Designing a minibinder against a death-on-curing family toxin

The target is a type II toxin-antitoxin system death-on-curing family toxin from Chloroflexota.

Target sequence: MTRDFPTIREVVDMHDDQLLQFGGEPGIRDTGALDSAIMRPQIGYYNVIIEEAAALLESLAMNHPFVDGNKRTAFAATEVFLRINGYFIDCDSLEAHEHFMHLFDTNSFRFTQLVDWLSDNVKSLPSTRATRMGIP

Starting binder: QKFSGTKFSRLLKLIKEFWEEQKRRYGVKTPSEISDEAIEELAEELYENGVPLDFESVKELVRILYGGYKKLR

Predicted starting complex, target first:
């Protein structure tokens, strides 16, 4: 199955919208860092959705491509990436937040730890439309 | 379906237009105020534009993109 990876333009647009909605200083701080974050999941070393998502999430959050909103943009972009490719994070929002903050505070917001967490929490989406019509 | 860009782009455009309409037309301030019927209509529009997502995915993406929880900064 071919992955739908985000482009730099799409992530920038998402970031700009995030800042308009929630505040923060707009702008790209480091275009090379941004380019690297977007290309890393796609360079062919990662053949599974979990590793591709972990690479995207780590790189956007930790490369500091934007002046502000790097973590927020990283999470939002990864959530969209997973869902458009048929997956989702099956975890309570507060629990996920606490875990990510713990990883960040302990210098453990890194690929290996993110792969571990995503492996435990990412699930395949059910069939579309028909599942909705069938009611939960 | 009309050719108009990637799934990512179509998703972002349609959710943004939906959110702006919810604010403008219905005075919505947070995604929690959006009716289930409106979310279903957005899901149908996304499906028609080549982005087939279930109700829960659409609802959650609207919340992630335009919701009030600031989990990460």
């Amino acid at each position: 199955m071919t992955r739908d990876f985000p482009t730099i333009r799409e992530v920038v647009d998402m970031h700009d919208d995030q800042l308009l909605q929630f505040g923060g200083e707009p702008g790209i701080r480091d275009t090379g860092a941004l380019d690297s974050a977007i290309m890393r999941p796609q360079i062919g070393y990662y053949n599974v959705i979990i590793e591709e998502a972990a690479a995207l999430l780590e790189s956007l959050a930790m490369n500091h491509p934007f002046v502000d909103g790097n973590k927020r943009t990283a999470f939002a972009a990864t959530e969209v990436f997973l869902r458009i490719n048929g997956y989702f994070i099956d975890c309570d929002s507060l629990e996920a937040h606490e875990h990510f903050m713990h990883l960040f505070d302990t210098n453990s917001f890194r690929f290996t730890q993110l792969v571990d967490w995503l492996s435990d929490n990412v699930k395949s989406l059910p069939s579309t439309r028909a599942t909705r019509m069938g009611i939960p | 379906q009309k050719f108009s860009g990637t799934k990512f782009s179509r998703l972002l455009k349609l959710i943004k237009e939906f959110w702006e309409e919810q604010k403008r037309r219905y005075g919505v301030k947070t995604p929690s105020e959006i009716s289930d019927e409106a979310i279903e209509e957005l899901a149908e529009e996304l499906y028609e534009n080549g982005v087939p997502l279930d109700f829960e995915s659409v609802k959650e993406l609207v919340r992630i993109l335009y919701g009030g929880y600031k989990k990460l900064r």

Every structure here is predicted, and every verdict on binding is computed from those models rather than measured.

1. How do E40Y, A43Y and E44D, all in binder helix 2, affect the starting design? Result: The mutant ranks about the same, so the start remains the running best. The original residues at most graze target Arg132. Both tyrosines reach target Ile135 while Asp44 makes no lasting contact, suggesting that this edge of the site offers little.

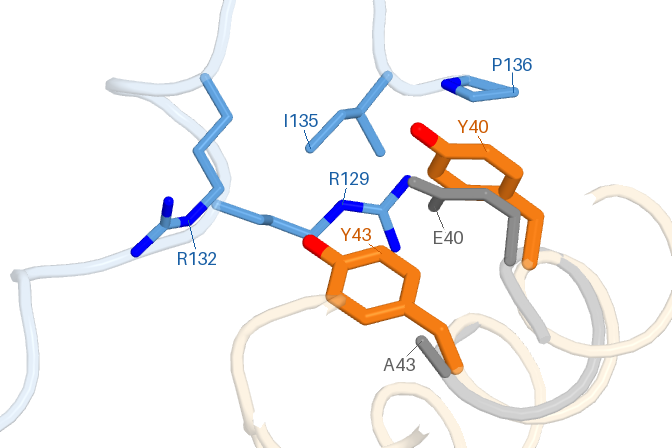
A43Y and E40Y near target Arg132 and Ile135, with old side chains gray, new ones orange and target residues blue. Here and below, any dashes link polar atoms that lie close in one sampled model; the discussion ignores those that don't recur across predictions.

2. What follows from the loop mutations T6S, D54S and K70E? Result: Predicted binding is essentially unchanged, and the start stays. Ser6 retains a hydroxyl and, like threonine, hydrogen-bonds to target Glu10. Positions 54 and 70 give up only faint contacts, with target Leu125 and Thr128 and with Arg72, respectively.

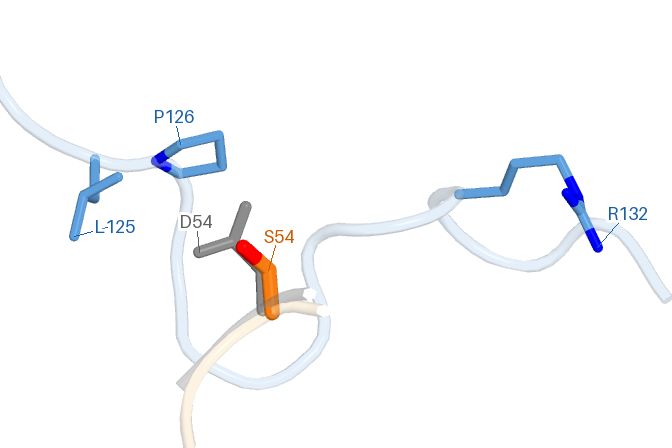
D54S beside target Leu125, Pro126 and Arg132.

3. What happens with I64K in helix 3, plus P52D and K70R in loops? Result: A predicted gain makes this the running best. Ile64 lay against target Ala76 and Glu79; Lys64 forms a salt bridge with Glu79 and hydrogen-bonds to the Ile89 backbone, despite the nearby positive Arg83. Asp52 turns a glancing contact with target Thr128 into a hydrogen bond, and Arg70 reaches target Phe22. Better polar pairing may explain the gain, though no mutation is tested alone.

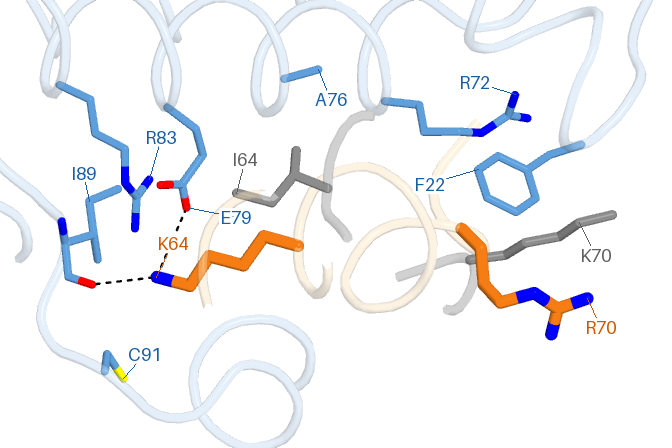
I64K and K70R among target Phe22, Arg72, Glu79, Arg83 and Ile89.

4. How does the running best respond to K7Q and S9Y in helix 1, with R73F at the C-terminus? Result: The mutant ranks worse and is set aside. Gln7 adds a hydrogen bond to target Asp4, but Tyr9 bonds to target Glu10 through its backbone instead of its side chain. Phe73 meets target Phe75 and His97, giving up arginine's salt bridge to Asp68 and backbone bonds to Gly69, Asn70 and Lys71. The lost polar links may outweigh the new packing.

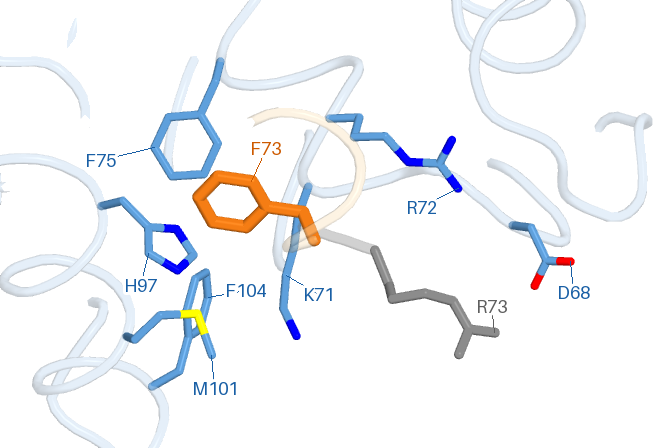
R73F near target Asp68, Lys71, Phe75 and His97.

5. What is the effect of F8I in helix 1, with K71L and R73K in the C-terminal loop? Result: The combination is predicted to improve binding and becomes the running best. The smaller Ile8 keeps target Pro6, Glu10, Val80 and Ile84 while releasing Met14 and Ala77, so this mostly nonpolar patch seems not to need a ring. Leu71 settles against target His97, which lysine only brushed. Lys73 loses the salt bridge to target Asp68 but keeps backbone bonds to Asn70 and Lys71.

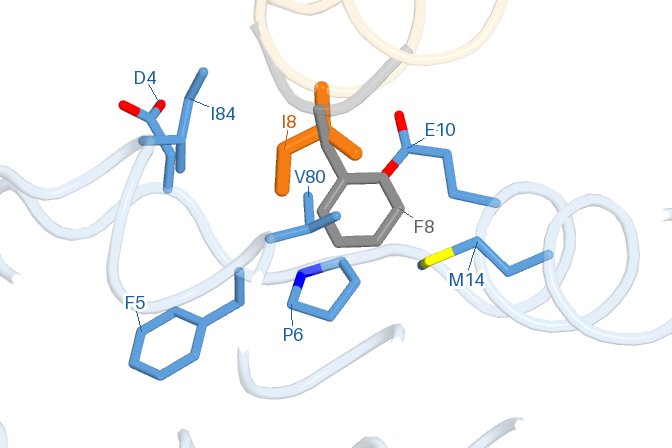
F8I against target Pro6, Glu10, Met14, Val80 and Ile84.

6. Where do K7R in helix 1, E44Y in helix 2 and L53P in the following loop lead? Result: They bring a predicted loss and are dropped. Arg7 adds a salt bridge to target Asp4, and Tyr44 reaches target Ile135. However, Pro53 loses leucine's packing against target Arg83 and its backbone hydrogen bond to Arg132. Proline has no amide hydrogen and restricts the backbone, making it a plausible cause.

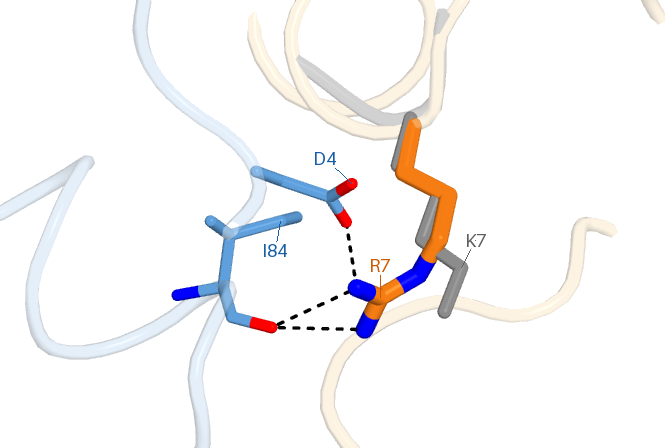
K7R beside target Asp4 and Ile84.

7. How do the loop mutations D54Y and R70L fare with F55M in helix 3? Result: The ranking holds about level, and the running best stands. Position 54 trades target Arg132 for Pro126, Thr128 and Thr131, while position 70 trades target Phe22 for Ala96 and His97. Met55 loses only a faint touch on Arg132. These exchanges may simply offset one another.

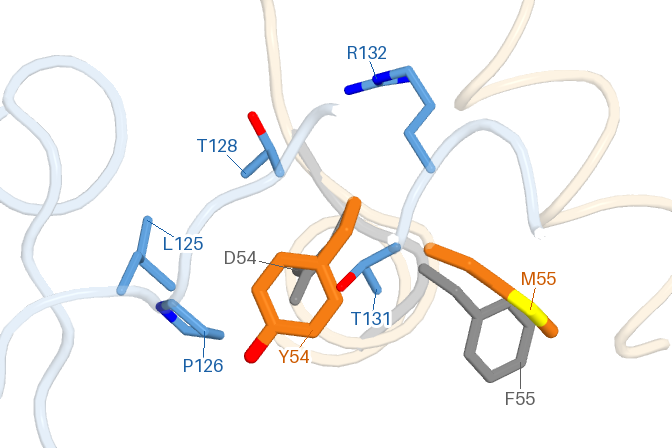
D54Y and F55M near target Pro126, Thr128, Thr131 and Arg132.

8. What comes of Y47R in helix 2, with G68F and L72F in the C-terminal loop? Result: This mutant ranks better and takes over as the running best. Gly68 had no lasting contact, whereas Phe68 lies against target Ser93, Leu94 and His97. Phe72 keeps target Phe75 and His97, releases Lys71 and adds Phe100 and Met101. Covering this largely aromatic and nonpolar surface probably helps. Previously unengaged, position 47 now places a positive charge near target Arg132, an unlikely benefit.

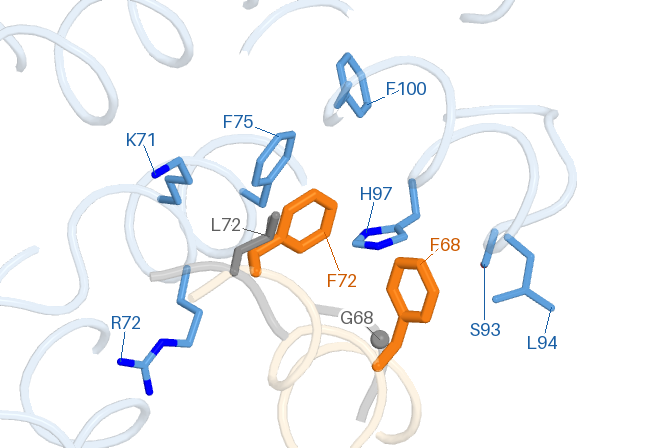
L72F and G68F against target Phe75, Ser93, Leu94, His97 and Phe100.

9. What do K64F in helix 3 and F68S and Y69V in the adjoining loop do? Result: They are predicted to impair binding and are discarded. Phe64 contacts target Phe75, Ala76 and Glu79 but cannot form lysine's salt bridge. Ser68 leaves the target's Leu94 patch. Val69 loses tyrosine's packing with target Gln18, Phe75 and Ala76, along with its hydrogen bond to the Phe75 backbone. Any of these losses could contribute.

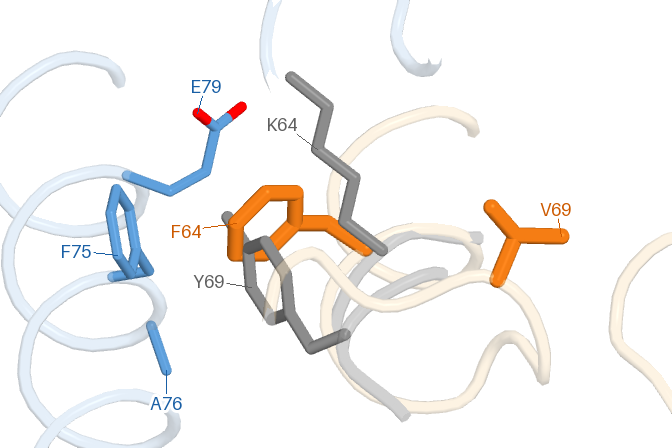
Y69V and K64F near target Phe75, Ala76 and Glu79, with the old binder laid onto the new pose.

10. How does the design take L11V in helix 1, with S57T and L61P in helix 3? Result: It ranks far worse, with no reliable placement on the target, and the running best stays. Previously, Leu11 met target Val80 and Ile84, Ser57 hydrogen-bonded to Arg83, and Leu61 met Glu79, Val80 and Arg83. New contacts cannot be read, but proline may disrupt helix 3 while valine shortens a nonpolar anchor.

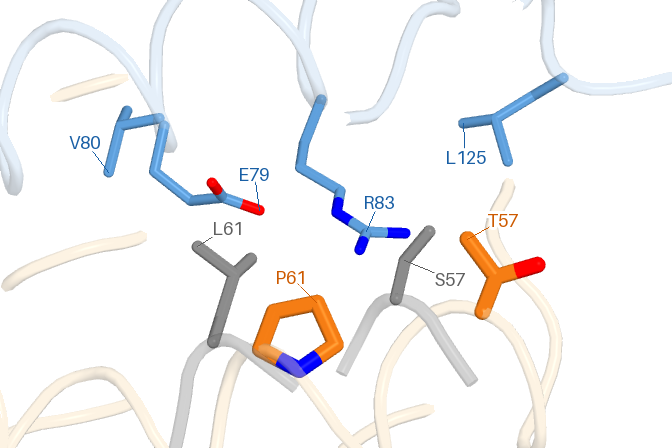
L61P and S57T near target Glu79, Val80 and Arg83, with the mutant laid onto the earlier design's pose.

11. What about E56L and L65F in helix 3, together with the loop mutation F68L? Result: There is no clear predicted change, so none is kept. Position 56 still only skims target Arg83. Phe65 preserves leucine's contact with target Ala76 and backbone bond to Gln18, adding Met14 and Val80. Leu68 retains just target Ser93, so a gain at one position may mask a loss at another.

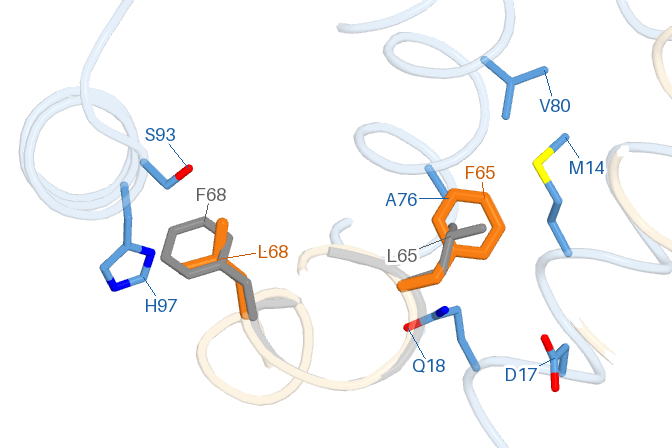
L65F and F68L near target Met14, Gln18, Ala76, Val80 and Ser93.

12. How do S9V in helix 1, R63F in helix 3 and L71F in the C-terminal loop compare with the running best? Result: The mutant ranks worse and is not adopted. Val9 still touches target Glu10 but loses serine's backbone hydrogen bond to it. Phe63 cannot reproduce arginine's bond to target Ser93, and Phe71 only grazes target His97, where leucine fitted closely. All three contacts weaken, leaving the cause unresolved.

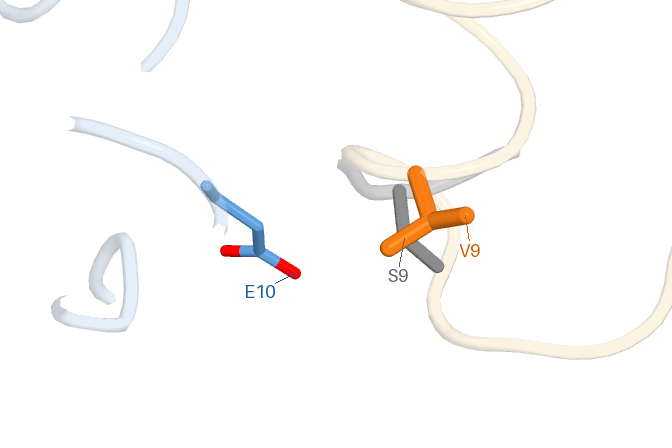
S9V beside target Glu10.

13. What happens when L65N in helix 3 joins G67M and F68P just beyond it? Result: A large predicted loss leaves the running best in place. Asn65 loses both the contact with target Ala76 and the backbone bond to Gln18. Met67 gives up glycine's faint touch on target Phe22, while Pro68 keeps target Ser93 and His97 but not Leu94. Since leucine and phenylalanine both fit at 65, polarity may be unwelcome there; the loop may also be strained.

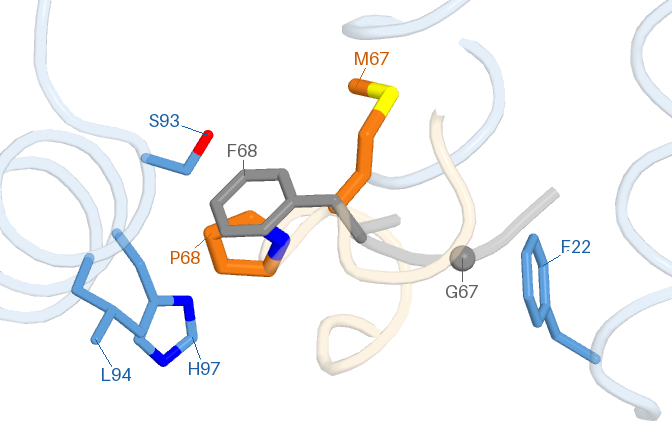
F68P and G67M near target Phe22, Ser93, Leu94 and His97.

14. What is the outcome of S9H in helix 1, L53D in a loop and K64R in helix 3? Result: The mutant ranks far worse and is dropped. Asp53 replaces leucine's packing against target Arg83 with a salt bridge. Arg64 keeps the bridge to target Glu79 and adds hydrogen bonds to Ser93 and the Ile89 and Cys91 backbones. His9 almost loses target Glu10, and binder Ser57, Leu61 and Tyr69 shed contacts. Lost packing may outweigh the new bonds, though the contacts hardly explain so large a drop.

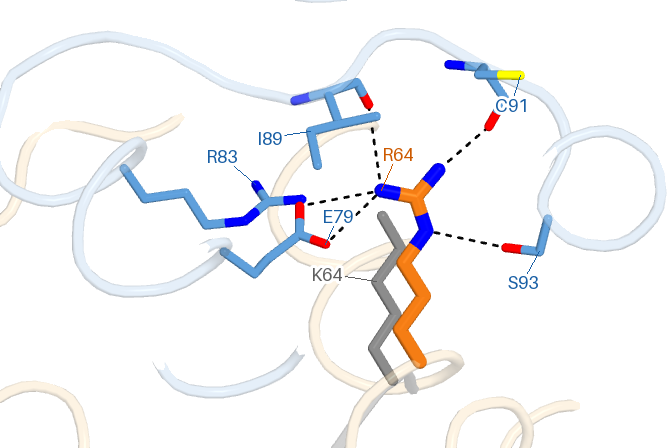
K64R among target Glu79, Arg83, Ile89, Cys91 and Ser93.

15. How does L12I in helix 1 fare alongside the loop mutations F68P and Y69H? Result: Binding is predicted to weaken, and the running best stands. Ile12 keeps target Glu10 and Met14 and adds Val80. Pro68, however, leaves the target's Leu94 patch, and His69 exchanges tyrosine's hold on target Gln18, Phe75 and Ala76 for a brush with His97. As in mutant 9, replacing both rings is a likely cost.

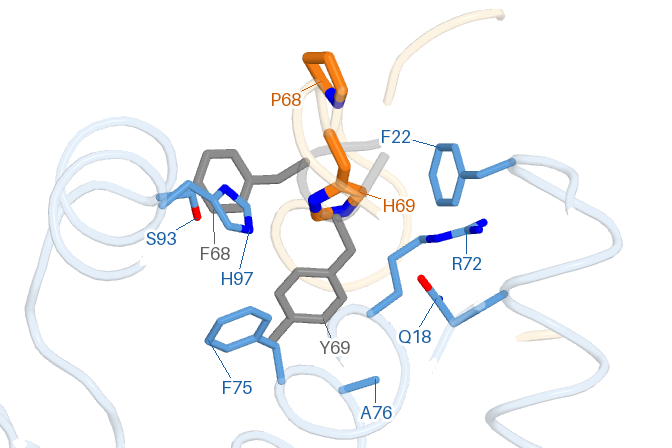
Y69H and F68P near target Gln18, Phe75, Ala76, Ser93 and His97.

16. What follows from E60M and R63E in helix 3, with G67S in the next loop? Result: The mutant ranks about level and is not carried forward. Met60 rests against target Arg83, which glutamate only skimmed, and Ser67 grazes target Phe22 as glycine did. Glu63 loses the hydrogen bond to target Ser93, suggesting that this bond is dispensable.

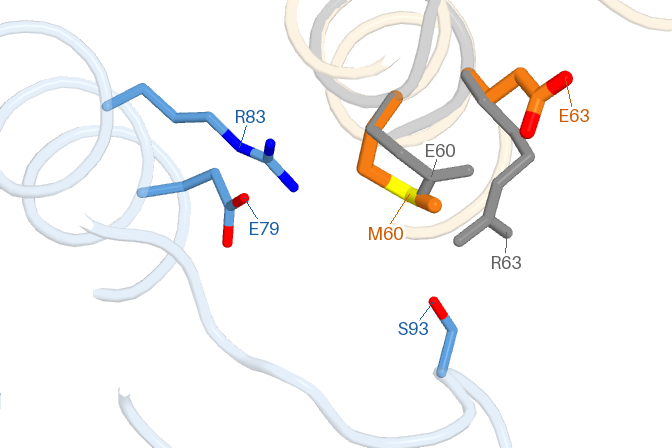
E60M and R63E near target Glu79, Arg83 and Ser93.

17. What do R63H in helix 3 and the loop mutations F68L and L71R do? Result: Predicted binding barely moves, so the running best remains. His63 loses the bond to target Ser93. Leu68 withdraws from target Leu94 and His97, but Arg71 keeps His97 and adds Leu94, so its long side chain may compensate.

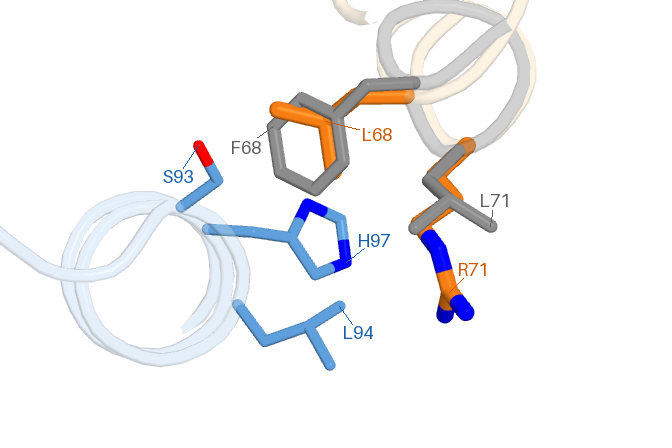
F68L and L71R beside target Ser93, Leu94 and His97.

18. How does the design respond to L61A in helix 3, with R70I and K73I in the C-terminal loop? Result: These mutations are predicted to impair binding sharply and are discarded. Ala61 loses leucine's contacts with target Glu79, Val80 and Arg83. Ile70 leaves target Phe22, while Ile73 trades a faint touch on target Lys71 for Met101. Since position 70 tolerated other changes, a gap at 61 is the likelier explanation, consistent with mutant 10.

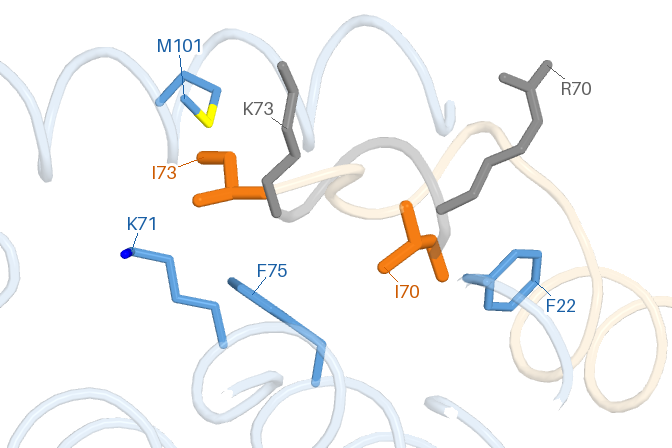
K73I and R70I near target Phe22, Lys71, Phe75 and Met101.

19. What is the effect of L11A in helix 1, with the loop mutations T6V and V51R? Result: The predicted loss is large, the binder shifts on the target, and the running best stays. Val6 lacks the hydroxyl that bonded to target Glu10, and Ala11 no longer reaches target Val80 or Ile84. Arg51, like valine, merely brushes Ile84. Losing two neighbouring anchors may unseat helix 1.

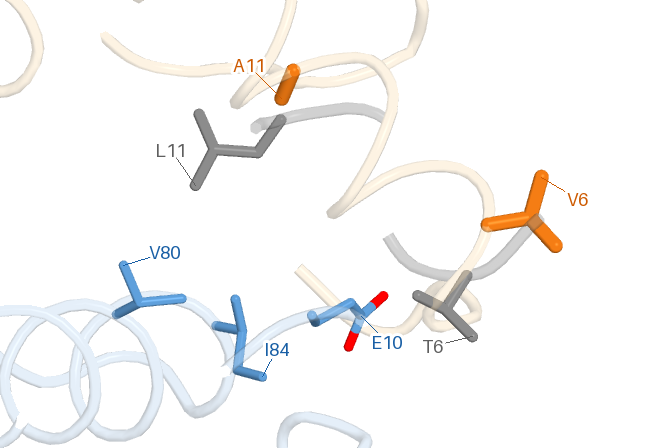
L11A and T6V near target Glu10, Val80 and Ile84.

The overall best is mutant 8, which also carries the mutations of mutants 3 and 5. It ranks far better than the start, and its interface is predicted with confidence.

Final binder: QKFSGTKISRLLKLIKEFWEEQKRRYGVKTPSEISDEAIEELAEELRENGVDLDFESVKELVRKLYGFYRLFK

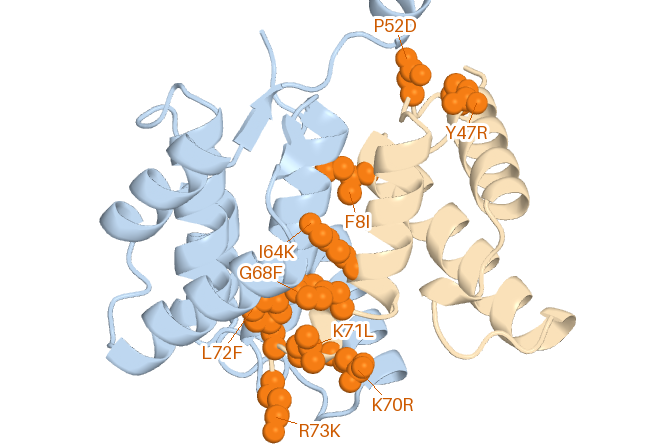
The final complex, with the target pale blue, the binder pale orange and side chains that differ from the start as orange spheres.

What does this target want from a binder? Because mutations came in groups, each preference is an inference. The predictions favor substantial nonpolar side chains at binder positions 8, 11, 53, 61 and 65, covering target Ala76, Val80, Ile84 and the stem of Arg83. They also favor aromatic residues in the C-terminal loop: Tyr69 against target Gln18 and Phe75, Phe72 against Phe75, His97, Phe100 and Met101, and Phe68 beside Leu94, where leucine is also tolerated.

Around this packing, the models favor small hydroxyl-bearing residues at binder positions 6 and 9 facing target Glu10, Ser57 bonding to target Arg83, Asp52 bonding to Thr128, and Lys64 pairing with Glu79. They disfavor shrinking binder Leu11 or Leu61, replacing Tyr69 with smaller residues, putting polar side chains at 53 or 65, and placing proline at 53, 61 or 68. Extra contacts near the target's C-terminal tail show no consistent predicted benefit.